Mutating a minibinder against a bacterial Rieske domain-containing protein

The target is a Rieske domain-containing protein from bacteria, with the sequence: MSVASAPDAPLPPGAVPAAALDDLPPGTLLGVEIAGRRICLAHAESGIYAFQDNCTHRDFPLSAGELDGDAVTCAWHGARFDCATGRALSLPAVKPVKTYEVVVRGGQVYVVVND

The starting minibinder is: PPRNGKKRPRLSDSVKAVHLAFELYRQGKSRKEIEKEAYKEIAKVAKEKNLDIDLMNRYLDKLLDFVFKYKDKYDDEELEKRAILEMVKYAKSQ

The predicted pose of the binder on its target:
């Protein structure tokens, strides 16, 4: 979930650089690995989001799928998820995907990973 | 607006044809038999949604190329995952 912040605010604790913003044009997905986690970055219609790259129906990268507005569709079985909330929007998915806070600063996309 | 009166297909537009292809593959059908049925499904979807059928057929061809090249290397589930990823890689490069 992308969180708006003041331009000069310090990065949240646990913020990790994930990708250059130029590598994530509007309407695209990008799979990254951060601290052993597979994470999908999405430049959706309403903002930039991060969520687990593994589809909860079956292990398959959501970053290999498609965006439609604020929904990502898995390329294998067509399961859809809301990028902002991680909620499953269609069968066969039932369980949500885990989401991560996103901060964009100075042309860089950061993902907050707090374990 | 779409160019030449045809819309560019989305990956989701191919999902039914891809699943039909794998269903027939698991039944032991030949590549020619699979193509016959999957191309019919593609034509149906492309007509309904005014999509570029030639591009959709090329996506299926890339999928089936992988399937039949590597069918002896991977079990069916892994073959399906890898073939779909290869098709997606191709589609995004077009």
């Amino acid at each position: 979930m992308s969180v708006a912040s003041a331009p000069d605010a310090p990065l949240p604790p646990g913020a990790v650089p994930a990708a250059a913003l130029d590598d994530l044009p509007p309407g695209t997905l990008l799979g990254v690995e951060i601290a052993g986690r597979r994470i999908c970055l999405a430049h959706a219609e309403s903002g930039i989001y991060a969520f687990q790259d593994n589809c909860t129906h079956r292990d398959f990268p959501l970053s290999a799928g498609e965006l439609d507005g604020d929904a990502v569709t898995c390329a294998w079985h067509g399961a859809r998820f809301d990028c902002a909330t991680g909620r499953a929007l269609s069968l066969p998915a039932v369980k949500p995907v885990k989401t991560y806070e996103v901060v964009v600063r100075g042309g860089q996309v950061y993902v907050v990973v707090n374990d | 607006p779409p160019r030449n009166g045809k819309k560019r297909p989305r990956l989701s537009d191919s999902v039914k044809a891809v699943h039909l292809a794998f269903e027939l593959y698991r039944q032991g059908k030949s590549r020619k038999e699979i193509e016959k049925e999957a191309y019919k499904e593609i034509a149906k979807v492309a007509k309904e949604k005014n999509l570029d059928i030639d591009l959709m057929n090329r996506y299926l061809d890339k999928l089936l190329d992988f399937v039949f090249k590597y069918k002896d290397k991977y079990d069916d589930e892994e073959l399906e995952k890898r073939a779909i990823l290869e098709m997606v890689k191709y589609a995004k490069s077009q």

Every structure and outcome here comes from a prediction model's assessment of the interface, with nothing measured in the lab.

We begin with E80W/K81I in the binder's helix 4, and computed binding goes down sharply. E80 had hydrogen bonded to target W76, while K81 lay against target F60 and W76 and bonded to the backbone of target D59. The mutant cannot be placed reliably. Losing those polar contacts is a plausible cause, though the two mutations cannot be separated.

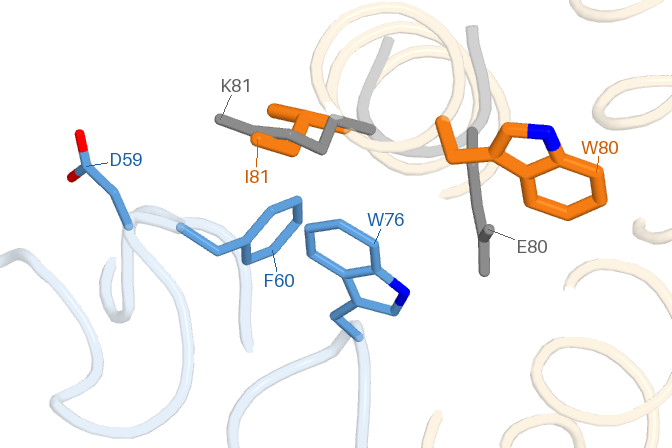
E80W and K81I near target D59, F60 and W76, with old side chains gray, new ones orange and target residues blue. These views use one predicted model apiece and draw its polar contacts as dashes; only those that persist from model to model count as bonds in the text.

With K81Y/K92F, also in helix 4, predicted binding is much weaker. Both lysines had donated hydrogen bonds to the target backbone, K81 at D59 and K92 at S63 and G65. No dependable pose emerges, but rigid rings probably substitute poorly for these long, flexible donors.

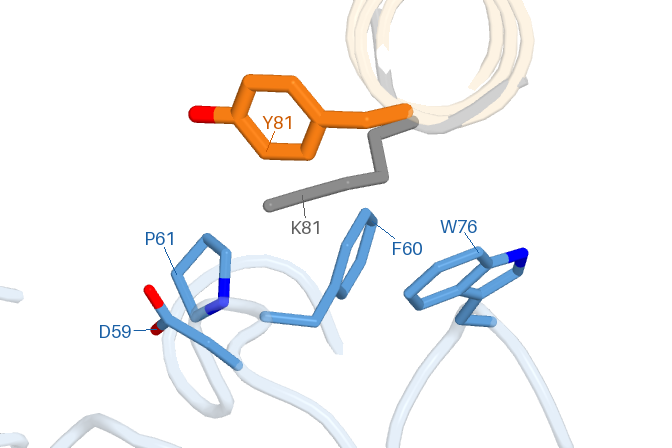
K81Y laid onto the earlier design's pose, with target D59, F60, P61 and W76.

V15L/E77W leaves computed binding about level. In helix 1, leucine 15 only grazes the target, as the valine did. In helix 4, the new tryptophan keeps the glutamate's contact with target W76 and adds packing on target R58, and binder K81 gains a salt bridge to target D59. The extra contacts bring no evident benefit, and the starting design remains the baseline.

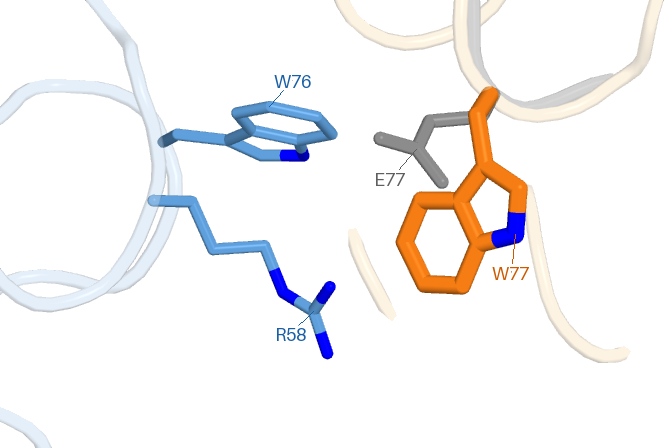
E77W beside target R58 and W76.

Next comes L11I/A43D, with essentially unchanged predicted binding. Isoleucine 11, in helix 1, preserves the backbone hydrogen bond and packing with target E66, and neighboring binder S12 adds a hydrogen bond to that glutamate. Position 43, in helix 2, has no lasting contact either way. Neither mutation is kept.

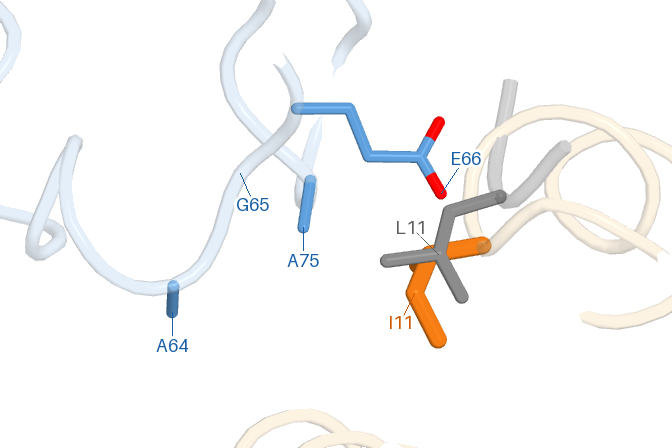
L11I with target A64, G65, E66 and A75.

E80F/I84V is predicted to bind about as well as the baseline. Phenylalanine 80 rests on target W76 without the old hydrogen bond, and valine 84, also in helix 4, touches target F60 and W76 but no longer A75. Binder F22 comes onto W76 as binder E77 leaves it, and K92 loses its bond to target G65. The gains and losses may cancel, and the baseline stands.

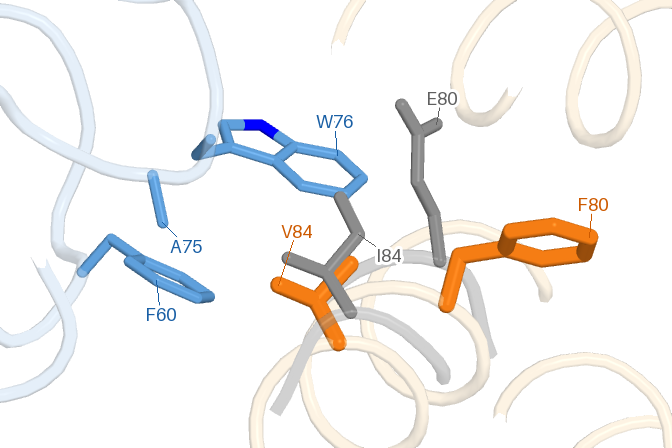
E80F and I84V against target F60, A75 and W76.

L11A/L85P sends computed binding far down. L11 had packed against target E66, and L85 against target F60 and P61, and the mutant has no trustworthy placement. Alanine offers less packing surface, while proline removes a backbone hydrogen bond donor and could distort helix 4.

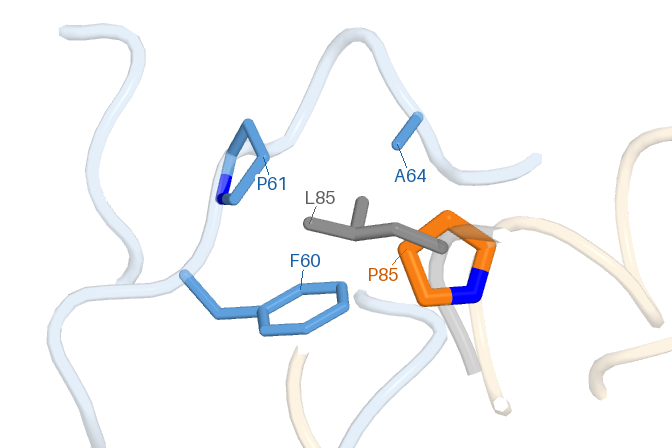
L85P near target F60, P61 and A64.

The L11I/I84F round is computed to be unfavorable. Phenylalanine 84 meets the same target residues as isoleucine, F60, A75 and W76, but binder H19 comes off target H77 and K92 loses its bond to target G65. Since L11I was tolerated earlier, I suspect the larger ring disturbs how the helices sit.

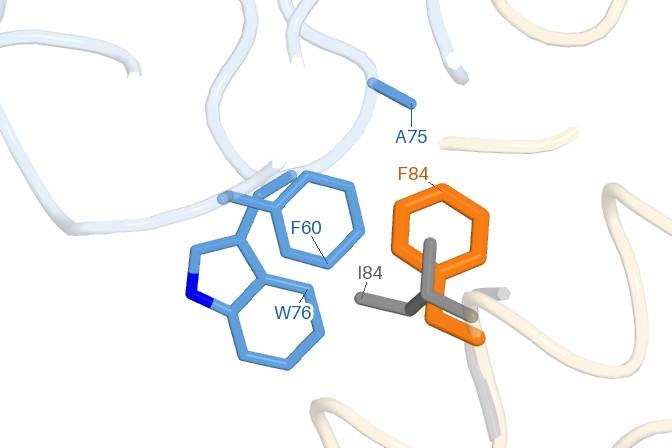
I84F against target F60, A75 and W76.

For S12N/E80F, predicted binding is weaker. S12, in helix 1, had made a backbone hydrogen bond to target E66, and E80 had bonded to target W76. Asparagine could in principle keep a backbone bond, and E80F appeared in a neutral pair before. Without a reliable pose, the cause stays open.

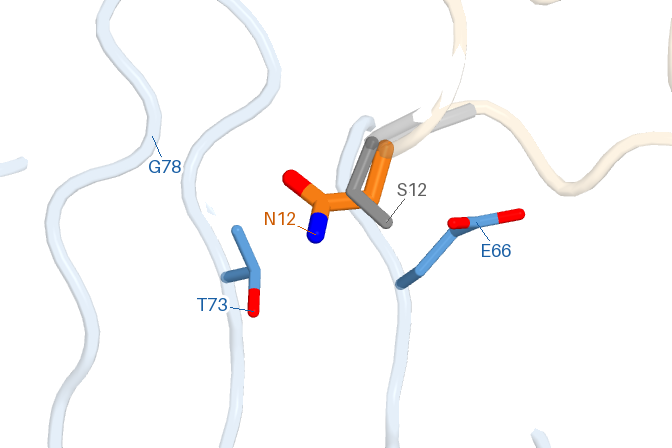
S12N with target E66, T73 and G78.

With L11I/I84V, computed binding goes up, and this pair becomes the baseline. I11 now reaches target A75 as well as E66, while V84 retains target F60, A75 and W76. Binder S12 gains a hydrogen bond to target E66, and K81 a salt bridge to target D59. Each mutation appeared earlier in a neutral pair, so the two branched side chains may fit around A75 best together.

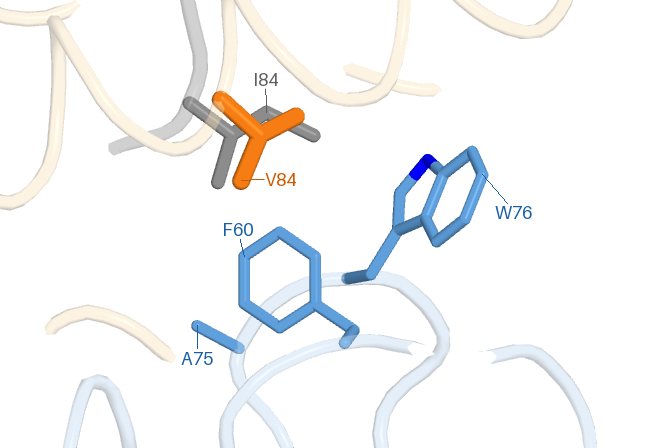
I84V against target F60, A75 and W76.

On this baseline, I11K/K92F is predicted to bind worse. Lysine 11 holds on to target E66, but both it and V84 lose target A75. Phenylalanine 92 gives up the hydrogen bond to the target's S63 backbone and merely brushes A64. Its ring has no donor to offer a carbonyl, which probably contributes.

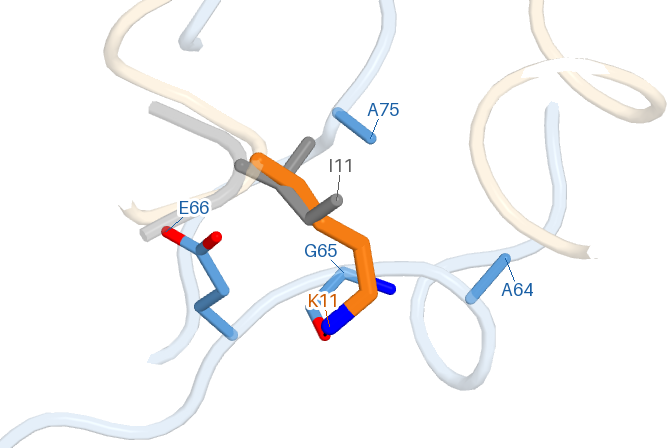
I11K with target A64, G65, E66 and A75.

K6L/H19E makes little difference to computed binding and is not carried forward. Loop position 6 makes no stable contact. Glutamate 19, in helix 1, stays against target H77 but drops the histidine's hydrogen bond to the target's W76 backbone, while binder V15 settles onto H77. That bond seems dispensable, or else the new packing compensates.

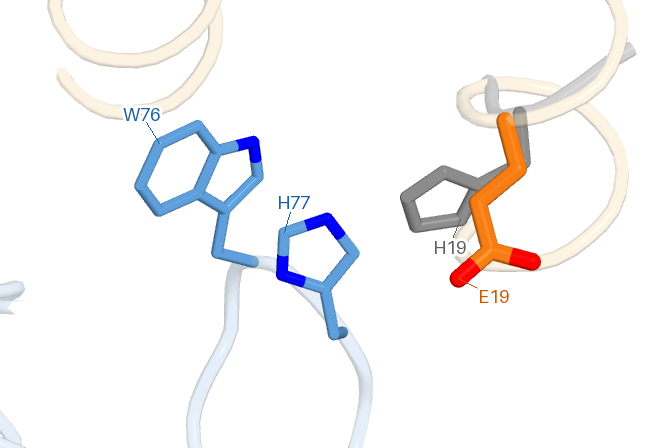
H19E beside target W76 and H77.

After E80R/L85M, predicted binding is far weaker. The old side chains had engaged target W76 and the target's F60 and P61, respectively, and the new ones have no credible pose to inspect. Reversing the charge at 80 could be costly near the loop bearing target R58, and flexible methionine may pack less snugly than leucine.

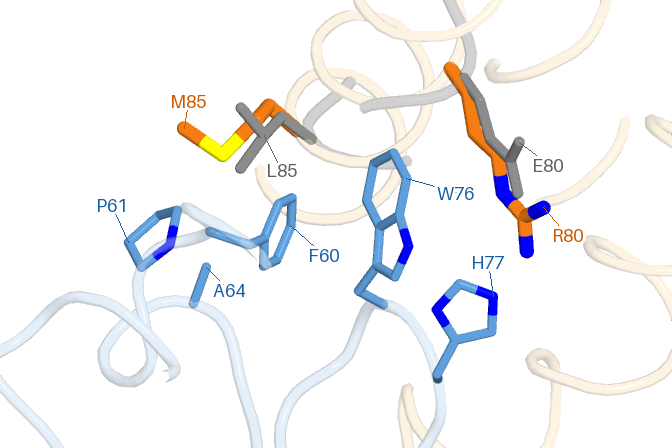
E80R and L85M with target F60, P61, A64, W76 and H77.

I11L/I53R is computed to be roughly neutral, so I11 stays. Leucine keeps the contacts with target E66 and loses target A75, while position 53, in helix 3, remains out of steady contact. Reaching A75 from position 11 therefore seems to matter little.

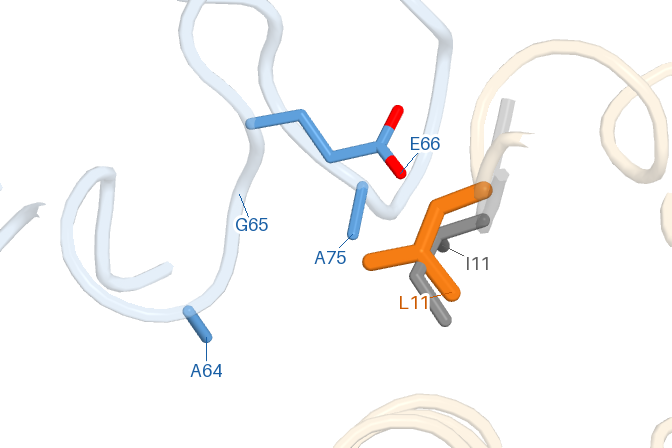
I11L with target A64, G65, E66 and A75.

E80L/V84L brings computed binding down. Leucine 80 lies on target W76 but cannot hydrogen bond to it, and leucine 84 touches target F60, A75 and W76 just as valine did. The lost bond or the changed shape at 84 may be responsible, but the contacts do not settle it.

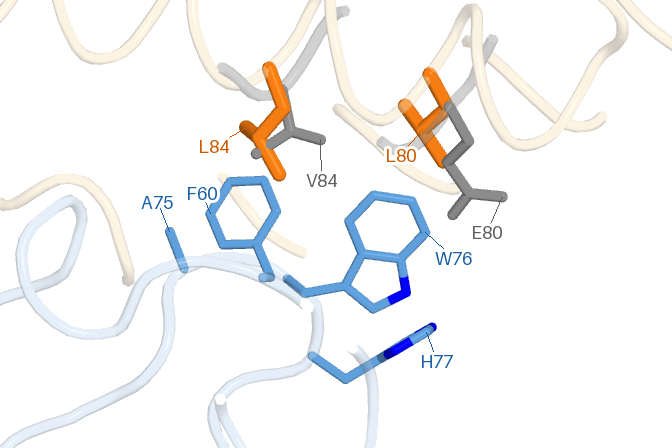
E80L and V84L near target F60, A75, W76 and H77.

The I11T/E77H mutant is predicted to bind worse. Threonine trades packing on target E66 and A75 for another hydrogen bond to E66. Histidine at binder position 77 still touches target W76 but loses the salt bridge that glutamate makes to target R58 in this baseline, and E80 loses its bond to W76. The new polar contact apparently cannot repay those losses.

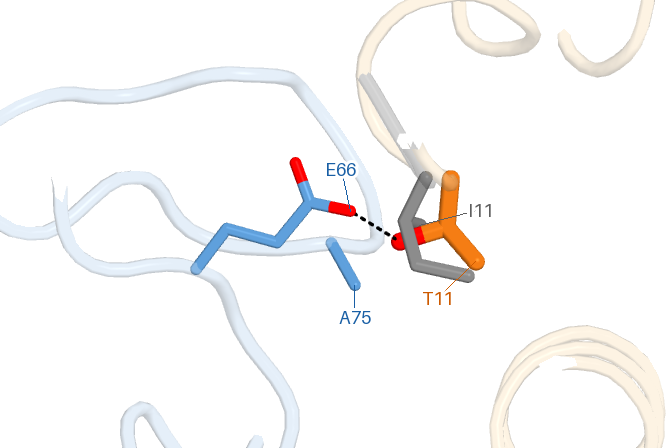
I11T beside target E66 and A75.

With I11K/V88W, computed binding goes down steeply. V88, in helix 4, had rested on target A64. Tryptophan instead bonds to the target's A75 backbone, and lysine 11 to its A64 backbone. Meanwhile S12 loses a bond to target E66, V84 leaves A75, and K92 lets go of target S63. The indole is probably too bulky here, although I11K may share the blame.

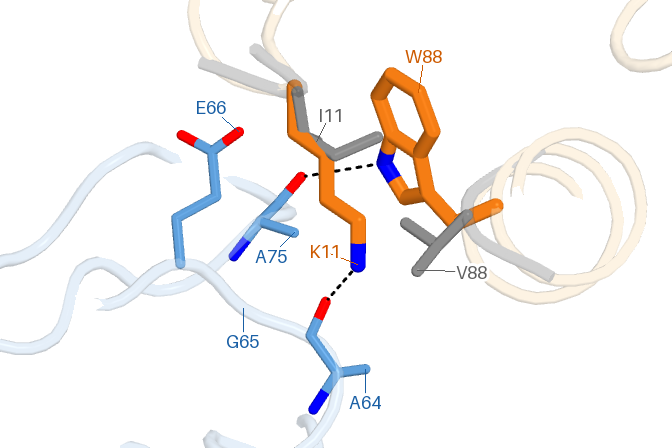
I11K and V88W with target A64, G65, E66 and A75.

V15R/D-for-E at 80, that is V15R/E80D, is computed to be favorable and becomes the baseline. Valine 15 only skimmed target A75 and W76, whereas arginine extends lightly along the target from T73 to G78. The shorter aspartate keeps the hydrogen bond and packing with target W76. K92 gains contact with target A64, while I11 and V84 both leave A75. Either the arginine's reach or the more compact acid could explain the gain.

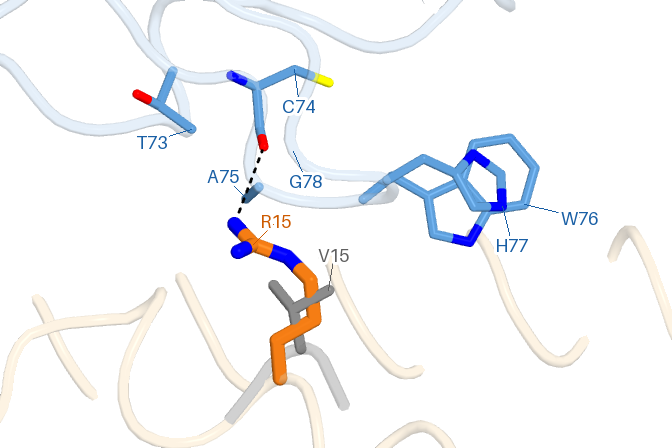
V15R along target T73, C74, A75, W76, H77 and G78.

For L85M/V88L, predicted binding is weaker. Methionine still covers target F60 and P61, but leucine 88 shifts from target A64 to F60 and A75. K92 loses its hold on target S63, A64 and G65, and a new salt bridge from binder R10 to target D68 does not rescue the design. As with tryptophan, extra bulk at 88 may dislodge residue 92, a helical turn away.

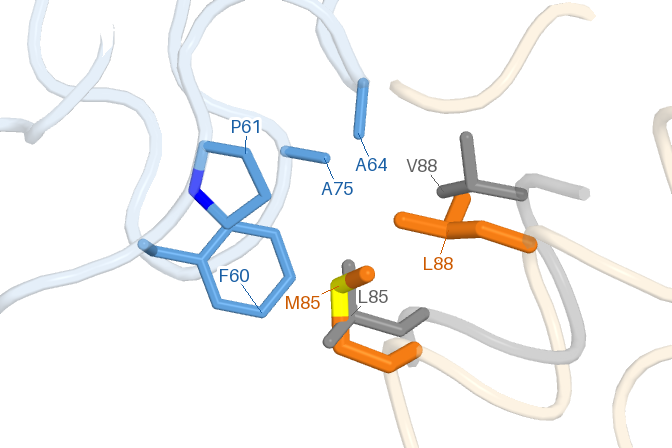
L85M and V88L near target F60, P61, A64 and A75.

V84I/K92R gives stronger predicted binding, and both mutations are kept. Isoleucine contacts target F60 and W76 as valine did, and arginine repeats the lysine's contacts with target S63, A64 and G65. Elsewhere, R15 settles on target H77 and H19 regains target W76, while D80 leaves W76 and K81 loses its salt bridge to target D59. A guanidinium group may span the backbone carbonyls better, but the contacts single out neither mutation.

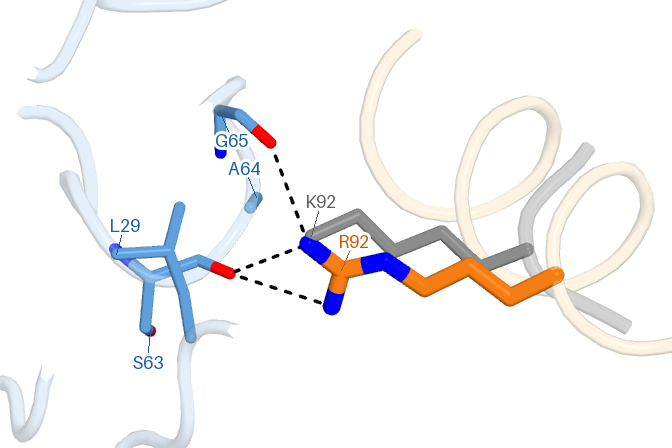
K92R with target L29, S63, A64 and G65.

The best design overall carries L11I/V15R/E80D/K92R, with position 84 back at isoleucine. Its modelled interface is confident, and it is predicted to bind far better than the start. Its sequence is: PPRNGKKRPRISDSRKAVHLAFELYRQGKSRKEIEKEAYKEIAKVAKEKNLDIDLMNRYLDKLLDFVFKYKDKYDDEELDKRAILEMVKYARSQ

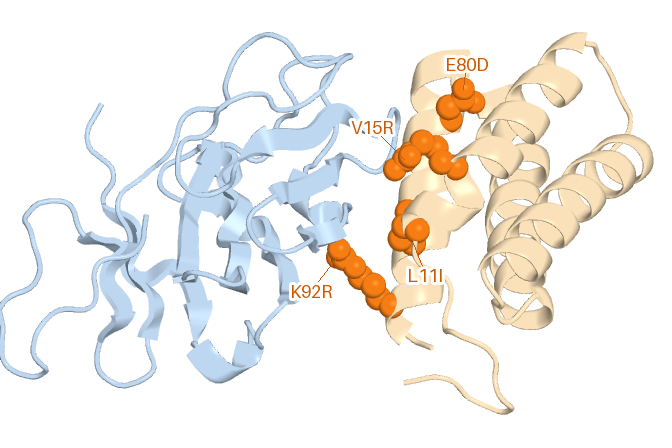
The whole final complex, with the target pale blue, the binder pale orange and side chains that differ from the start as orange spheres.

The predictions favor a binder that covers the target's F60, P61 and W76 with moderately sized aliphatic side chains and surrounds them with polar contacts. On helix 4, that means isoleucine or valine at 84, leucine at 85, and a small valine at 88 against target A64. Around them go glutamate at 77 for target R58, lysine at 81 for the target's D59 backbone, and arginine or lysine at 92 for its S63 and G65 backbone. Every improved design has an acid at 80, although its contact with W76 does not persist. On the other side, binder R10, a branched hydrophobic residue at 11 and S12 hold target E66, while R15 and H19 lie along target W76 to G78.

The predictions disfavor designs with more bulk at 88, phenylalanine or leucine at 84, proline or methionine at 85, hydrophobic replacements at 81 or 92, and small or polar residues at 11. Because the mutations came in pairs, these preferences are inferred from patterns across rounds.